# Substitutions in a minibinder against a Coriobacteriia DUF1667 protein

The site on this DUF1667 domain-containing protein from Coriobacteriia posed a problem of mixed chemistry. Its helices, strands and loops presented nonpolar side chains alongside charged residues and backbone groups, which are costly to remove from water unless they gain a partner. Variants of a 68-residue minibinder were compared at this site, each made from and judged against the working design, the best obtained up to that point. All structures and effects on binding were computed, not measured.

Target sequence: MQFATDIAAYTCICCPLGCRIEVALDENGQVSEVSGYTCKRGADYAAQEAVAPERMVTAVLCVSGCLEPVSVKTQRPVPKAAMKDVLAAVAALRLDAPVAAGDVLIEDVCGTGVAVVATKSVC

Starting binder: PPYYFYSELGGDKKGEIYRNIAVAALSLGQRVLFTEDKYGRVEVYTQSKQPLSKEQIEEIWQEYLRRQ

Predicted structure:
Amino acid sequence: MQFATDIAAYTCICCPLGCRIEVALDENGQVSEVSGYTCKRGADYAAQEAVAPERMVTAVLCVSGCLEPVSVKTQRPVPKAAMKDVLAAVAALRLDAPVAAGDVLIEDVCGTGVAVVATKSVC
Amino acid sequence: PPYYFYSELGGDKKGEIYRNIAVAALSLGQRVLFTEDKYGRVEVYTQSKQPLSKEQIEEIWQEYLRRQ
Repeated sequence: MQFATDIAAYTCICCPLGCRIEVALDENGQVSEVSGYTCKRGADYAAQEAVAPERMVTAVLCVSGCLEPVSVKTQRPVPKAAMKDVLAAVAALRLDAPVAAGDVLIEDVCGTGVAVVATKSVC
Repeated sequence: PPYYFYSELGGDKKGEIYRNIAVAALSLGQRVLFTEDKYGRVEVYTQSKQPLSKEQIEEIWQEYLRRQ
């Protein structure tokens, strides 16, 4: 009997060795194996990331009244489970010039408690 | 300068690469978004609900180049 197994690979950030850590997931999305680590902290980071991932979301958007597009990002990582809604909300942004770096474009994206902000000034 | 932040590609140059992909897609009428985990792994999305494959990203870039 074979399982469809996802394997995620991570570079350990917990020490200068930079071990490549592999995390195998079973058919239910649970961690079945963690290998390649040299310390428990690296293994724990990799296993947690494989199961409950968070992501920064970044986009480049058109700005009405400005030839240059603006980059925007979530202020903190959002849960991957919310990613579909967050991507849709960010993609739906319509911006008018001028946009200043640090402008809060969405105060609480999709109920995550995370803001979406501009990362540069345009026009 | 803002960085889109891809550890696998070595610092400041990776932000330019992803900005170029986003600008290329935008010029073709497509809006792409990037997700990045704390280890620098990046996925690229359109308004479709699945991440773009490497091949799909390359095709956006090639189409942009054809329109130059």

## Tyr39Asn

Binder loop residue Tyr39 was replaced by a small amide. Its original contacts were unknown because the starting design could not be placed reliably on the target. The substitution was predicted to be harmless but offered no gain and was not kept. The variant's placement was also uncertain.

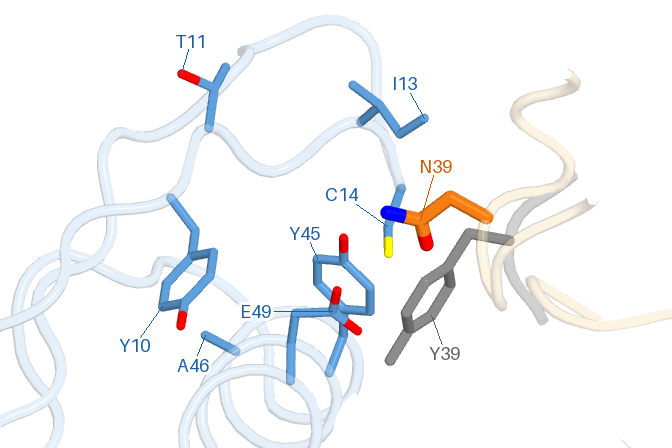
Tyr39Asn near target Tyr10, Ile13 and Tyr45, with the old side chain in gray, the new one in orange and target residues in blue. Only one of the repeated predictions is pictured each time, with dashes for its possible hydrogen bonds; a bond that most other predictions lack is treated as absent in the text.

## Tyr4Phe

This substitution removed the hydroxyl from binder Tyr4, another loop residue without assignable contacts. The variant came out level in the prediction and was set aside. It still had no dependable binding geometry to interpret.

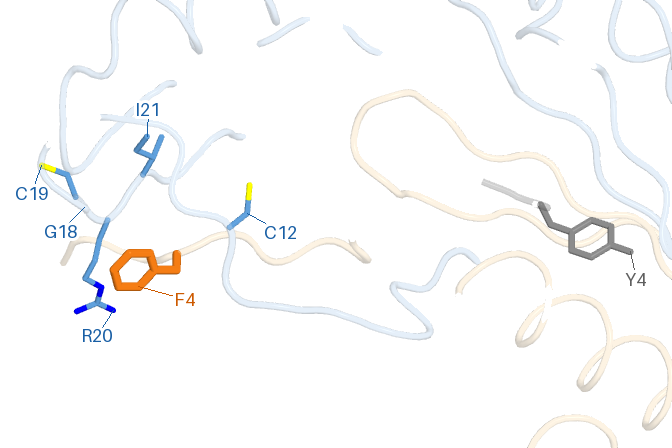
Tyr4Phe near target Cys12, Arg20 and Ile21, with the old binder superposed on the new pose.

## Leu33Phe and Arg41Phe

Phenylalanine replaced Leu33 in the binder's first strand and Arg41 in its second, neither of which had defined partners. Together the substitutions were predicted to be neutral, and the starting design was retained. The variant could nevertheless be positioned, with Phe33 against target Ala59, Leu87, Val90 and Ala91, and Phe41 against target Ile13. These contacts did not explain the lack of gain.

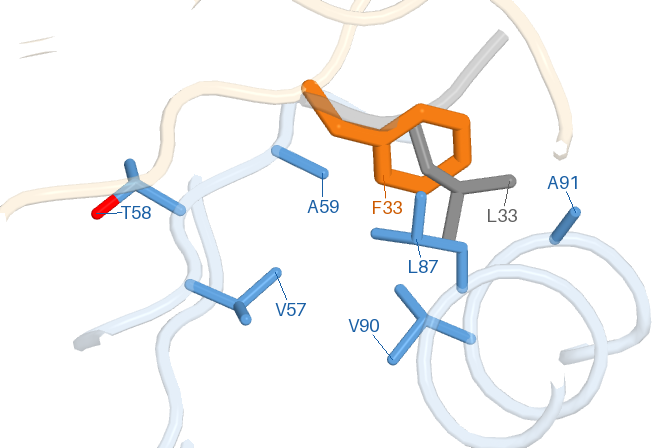
Leu33Phe beside target Ala59, Leu87, Val90 and Ala91.

## Val32Leu and Gln47Pro

Two binder loop residues with undetermined contacts, Val32 and Gln47, became leucine and proline. This variant came out far ahead in the prediction and became the working design. Pro47 rested against target Ala91, while Leu32 grazed target Ala59 and Val60. Proline may have stiffened its loop while offering a compact nonpolar surface to the target helix, but neither substitution was tested alone.

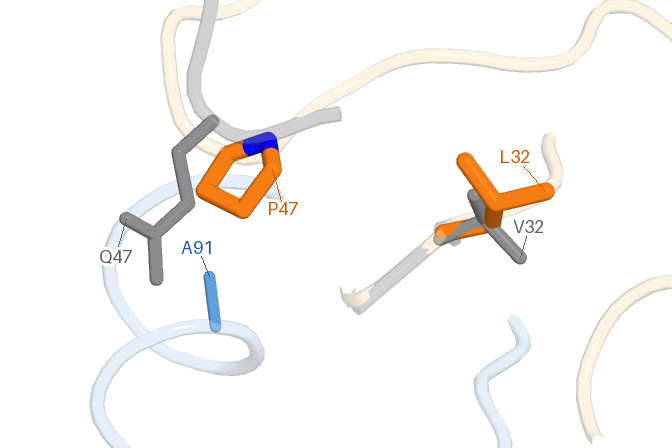
Val32Leu and Gln47Pro with target Ala91, the old binder overlaid on the new pose.

## Leu33Tyr and Asp37Met

Tyrosine and methionine were introduced into the binder's first strand. In the working design, Leu33 occupied a nonpolar patch formed by target Ala59, Leu87, Val90 and Ala91, while Asp37 lay against target Arg55, near the like charge of target Glu49. The pair was predicted to be very harmful and was dropped. No reliable complex remained. Burying a hydroxyl in the patch, or losing a carboxylate beside the arginine, could have outweighed any relief of repulsion.

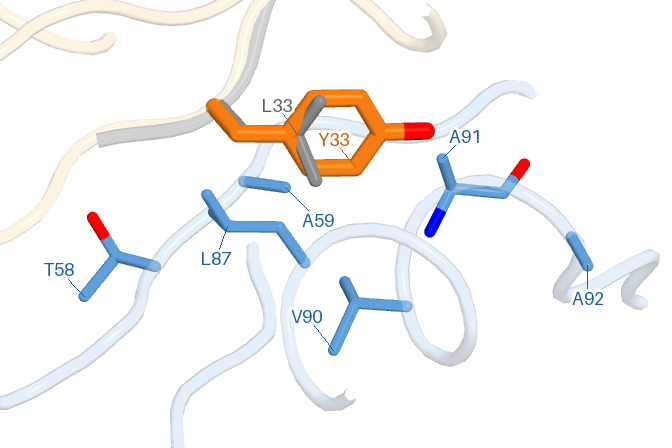
Leu33Tyr near target Ala59, Leu87, Val90 and Ala91, with the variant superposed on the earlier pose.

## Leu33Val

Binder Leu33, seated in that patch, was shortened to valine. The variant came out behind in the prediction, so leucine stayed. The binder shifted, and Val33 reached target Ala59, Leu87 and Ala91 but not Val90, suggesting that it was too short to fill the space.

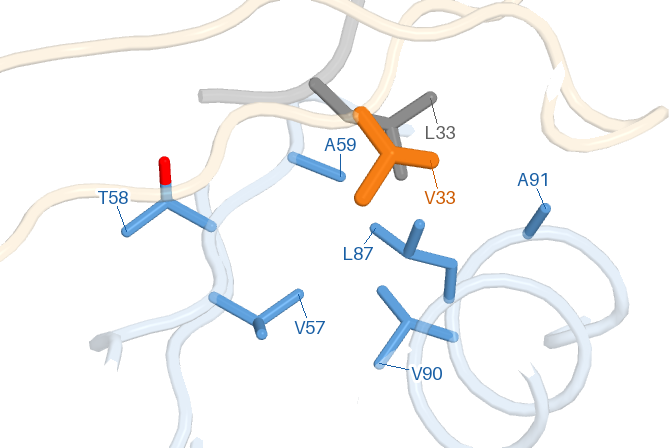
Leu33Val facing target Ala59, Leu87, Val90 and Ala91.

## Tyr4Trp and Tyr39Asp

Binder Tyr4, which had no persistent target contact, became tryptophan, and Tyr39, which leaned on target Tyr45, became aspartate. The combination was predicted to be harmful and was not adopted. In an altered pose, Trp4 met target Met56 and binder Lys38 met target Tyr10, but Asp39 only brushed target Ala9. The new contacts may not have compensated for the lost aromatic pairing.

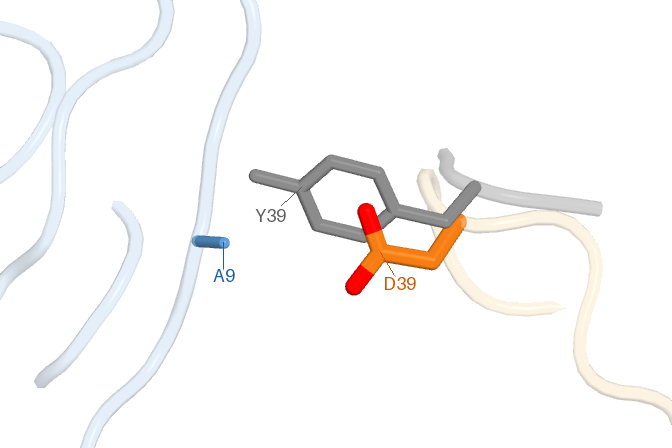
Tyr39Asp near target Ala9, with the old binder superposed on the new pose.

## Phe34Pro

Proline replaced Phe34 in the binder's first strand, a residue that lay against target Thr58 and shared a backbone hydrogen bond with it. The variant came out far behind in the prediction and was discarded. It could no longer be placed with confidence. Proline lacks an amide hydrogen and fits poorly within a strand, so it probably disrupted the backbone pairing.

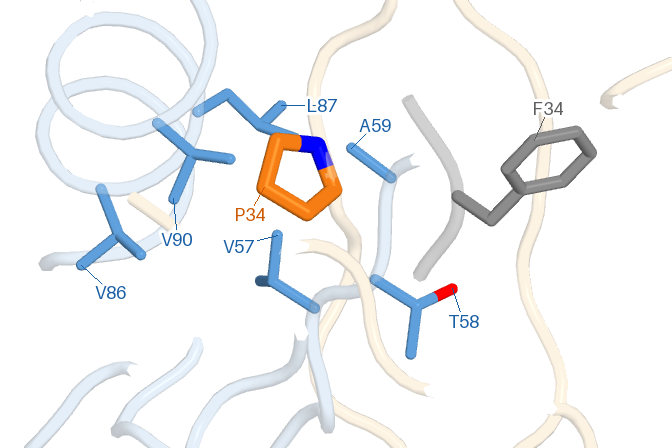
Phe34Pro beside target Val57, Thr58 and Ala59, with the variant overlaid on the earlier pose.

## Lys49Gly

The side chain of binder loop residue Lys49, which contacted target Lys84 and Leu87, was removed. This was predicted to be helpful, and Gly49 entered the working design. Only a glancing contact with target Leu87 remained. Removing a positive charge beside a target lysine may have eased repulsion, or glycine may have let the loop relax.

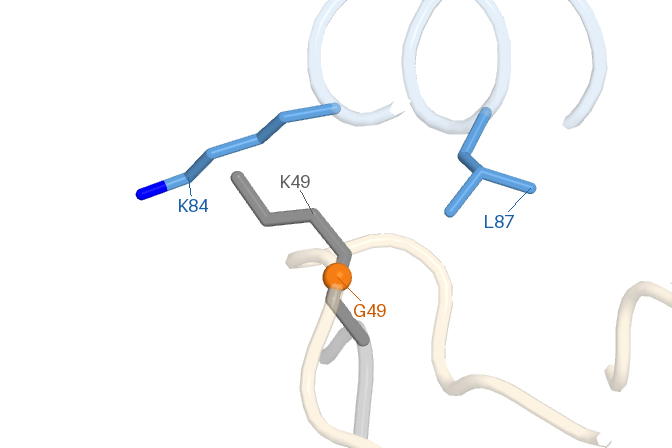
Lys49Gly beside target Lys84 and Leu87.

## Pro47Ile

Binder Pro47, resting on target Ala91, was exchanged for isoleucine. The prediction put this variant far behind, and proline was retained. Ile47 still contacted Ala91, but binder Leu33 lost target Ala59. Nonpolar character alone thus seemed insufficient, and proline's constrained backbone probably helped to position other parts of the interface.

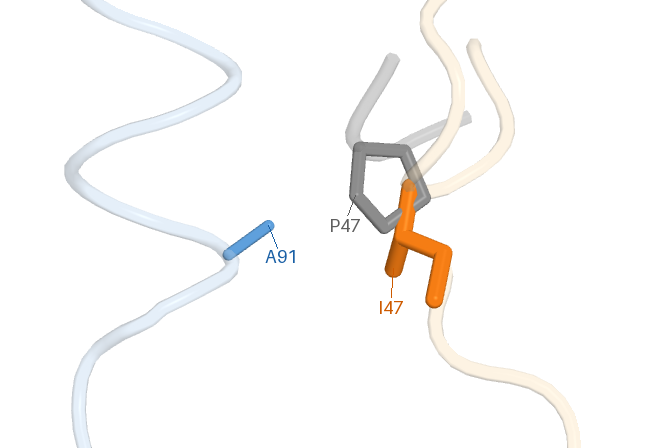
Pro47Ile next to target Ala91.

## Tyr39Ile and Glu43Gln

Isoleucine replaced binder Tyr39, the partner of target Tyr45, and glutamine replaced second-strand Glu43, which just reached target Arg55. The pair was predicted to be harmless, without an advantage, and was not carried forward. The binder moved, Ile39 settled against target Tyr10, and Gln43 made no lasting contact. One nonpolar contact may have stood in for another.

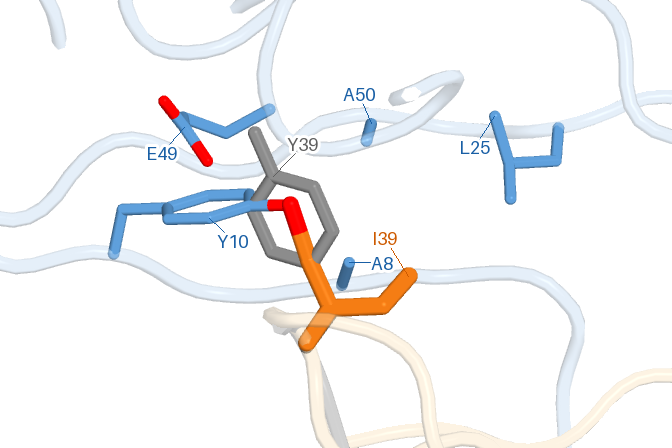
Tyr39Ile near target Tyr10, Leu25 and Glu49, with the old binder overlaid on the new pose.

## Phe34Asn and Ser48Tyr

Binder Phe34, hydrogen-bonded through its backbone to target Thr58, became asparagine, while loop residue Ser48, in marginal contact with target Lys84, became tyrosine. These substitutions were predicted to be strongly harmful and were rejected. The complex lost its defined geometry. Asparagine's low strand propensity and crowding by the tyrosine were both plausible causes, and they could not be separated.

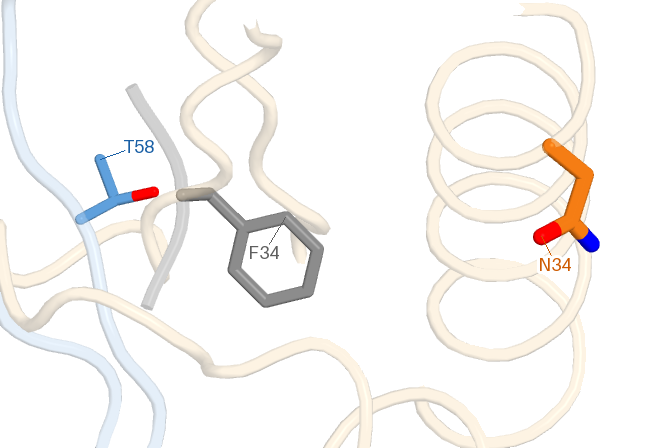
Phe34Asn beside target Thr58, with the variant superposed on the earlier pose.

## Leu33Tyr and Phe34Leu

Adjacent binder residues were changed: Leu33, in the nonpolar patch, and Phe34, paired with target Thr58. The variant came out far behind in the prediction, leaving the working design unchanged. Yet Leu34 preserved the backbone bond, and Tyr33 kept the patch contacts while adding a hydrogen bond to the backbone of target Ala91. The contacts did not account for the loss, although strain or the cost of desolvating the hydroxyl might have contributed.

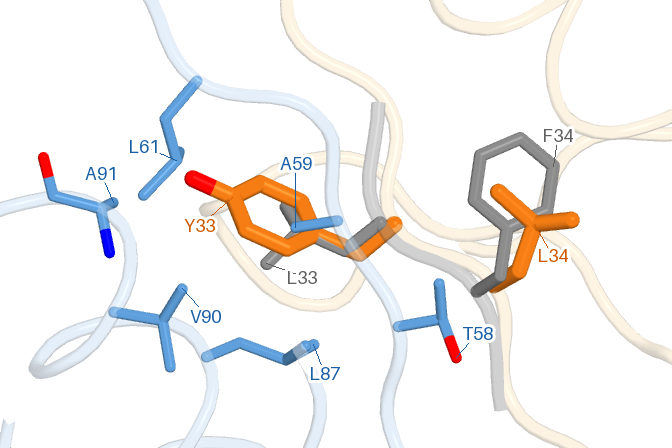
Leu33Tyr and Phe34Leu with target Thr58, Ala59, Leu87, Val90 and Ala91.

## Leu33Thr and Tyr39Asn

Smaller polar residues replaced binder Leu33, in the patch, and Tyr39, against target Tyr45. A large harmful effect was predicted, and neither was kept. Thr33 retained only target Ala59, and Asn39 skimmed target Gln48. The pose changed, bringing binder Leu26, Arg31 and Tyr45 against target Leu61, Arg94 and Met83, respectively. These additions apparently could not replace the nonpolar packing lost at the substituted positions.

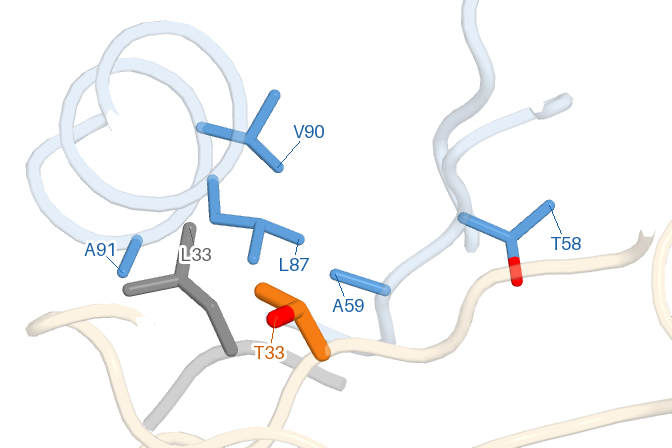
Leu33Thr facing target Ala59, Leu87, Val90 and Ala91.

## Phe34Leu

Binder Phe34, the backbone partner of target Thr58, was changed to leucine alone. The variant came out about even in the prediction, and phenylalanine stayed. The hydrogen bond persisted, while binder Val23 and Leu26 gained contacts with target Val60 and Leu61, respectively. The aromatic ring therefore appeared dispensable, which pointed to Leu33Tyr as the main liability when the two were combined.

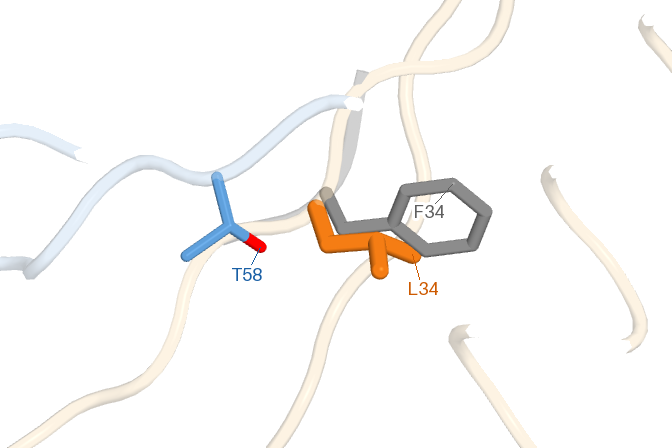
Phe34Leu next to target Thr58.

## Arg31Thr and Lys38His

Threonine and histidine replaced two basic binder loop residues. Arg31 had donated a hydrogen bond to the backbone of target Ala91 while lying near target Arg94, and Lys38 had lightly contacted target Gln48. The pair was predicted to be helpful and was carried forward. In a shifted pose, Thr31 grazed target Val60, Leu61 and Ala91, and His38 had no consistent partner. Binder Leu26 gained target Leu61, and binder Tyr39 gained target Ile13. Reduced repulsion and added packing may have outweighed the lost hydrogen bond, though neither substitution could be credited separately.

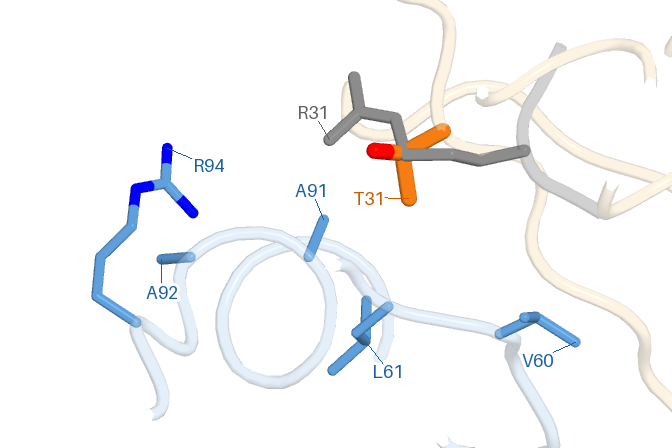
Arg31Thr among target Val60, Leu61, Ala91 and Arg94.

## Arg31Thr, Val32Leu, Lys38His, Gln47Pro and Lys49Gly combined

The best design overall carried these five substitutions. It came out far ahead of the starting design in the prediction, with a confidently modelled interface.

Final binder: PPYYFYSELGGDKKGEIYRNIAVAALSLGQTLLFTEDHYGRVEVYTPSGQPLSKEQIEEIWQEYLRRQ

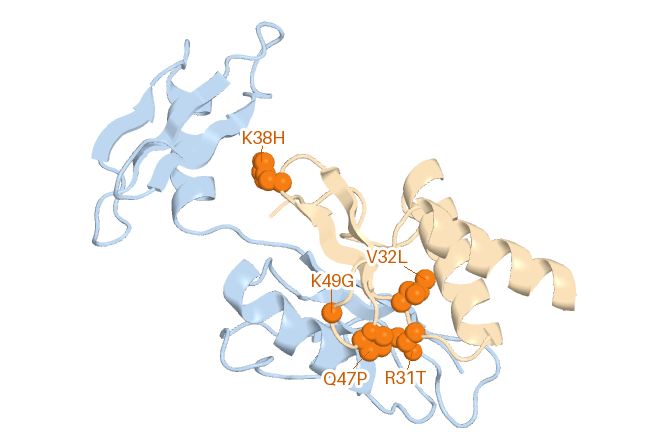
The final complex, with the target in pale blue, the binder in pale orange and side chains that differ from the start as orange spheres.

The predictions favored a binder strand paired with the target backbone, through binder Phe34 to target Thr58 and binder Glu36 to target Met56. Position 34 accepted phenylalanine or leucine. Beside it, leucine at position 33 suited the patch of target Ala59, Leu87, Val90 and Ala91, and proline was preferred at position 47, against target Ala91. Binder position 39 appeared to favor a sizeable hydrophobic side chain, with tyrosine reaching target Ile13 and Tyr45. Binder helix residues Ala22 and Leu26 added nonpolar contacts around target Val60, but were never varied.

The predictions disfavored shorter or hydroxyl-bearing residues at binder position 33, proline within the paired strand, and isoleucine at position 47. More tentatively, they favored keeping positive charge on the binder away from target Lys84 and Arg94.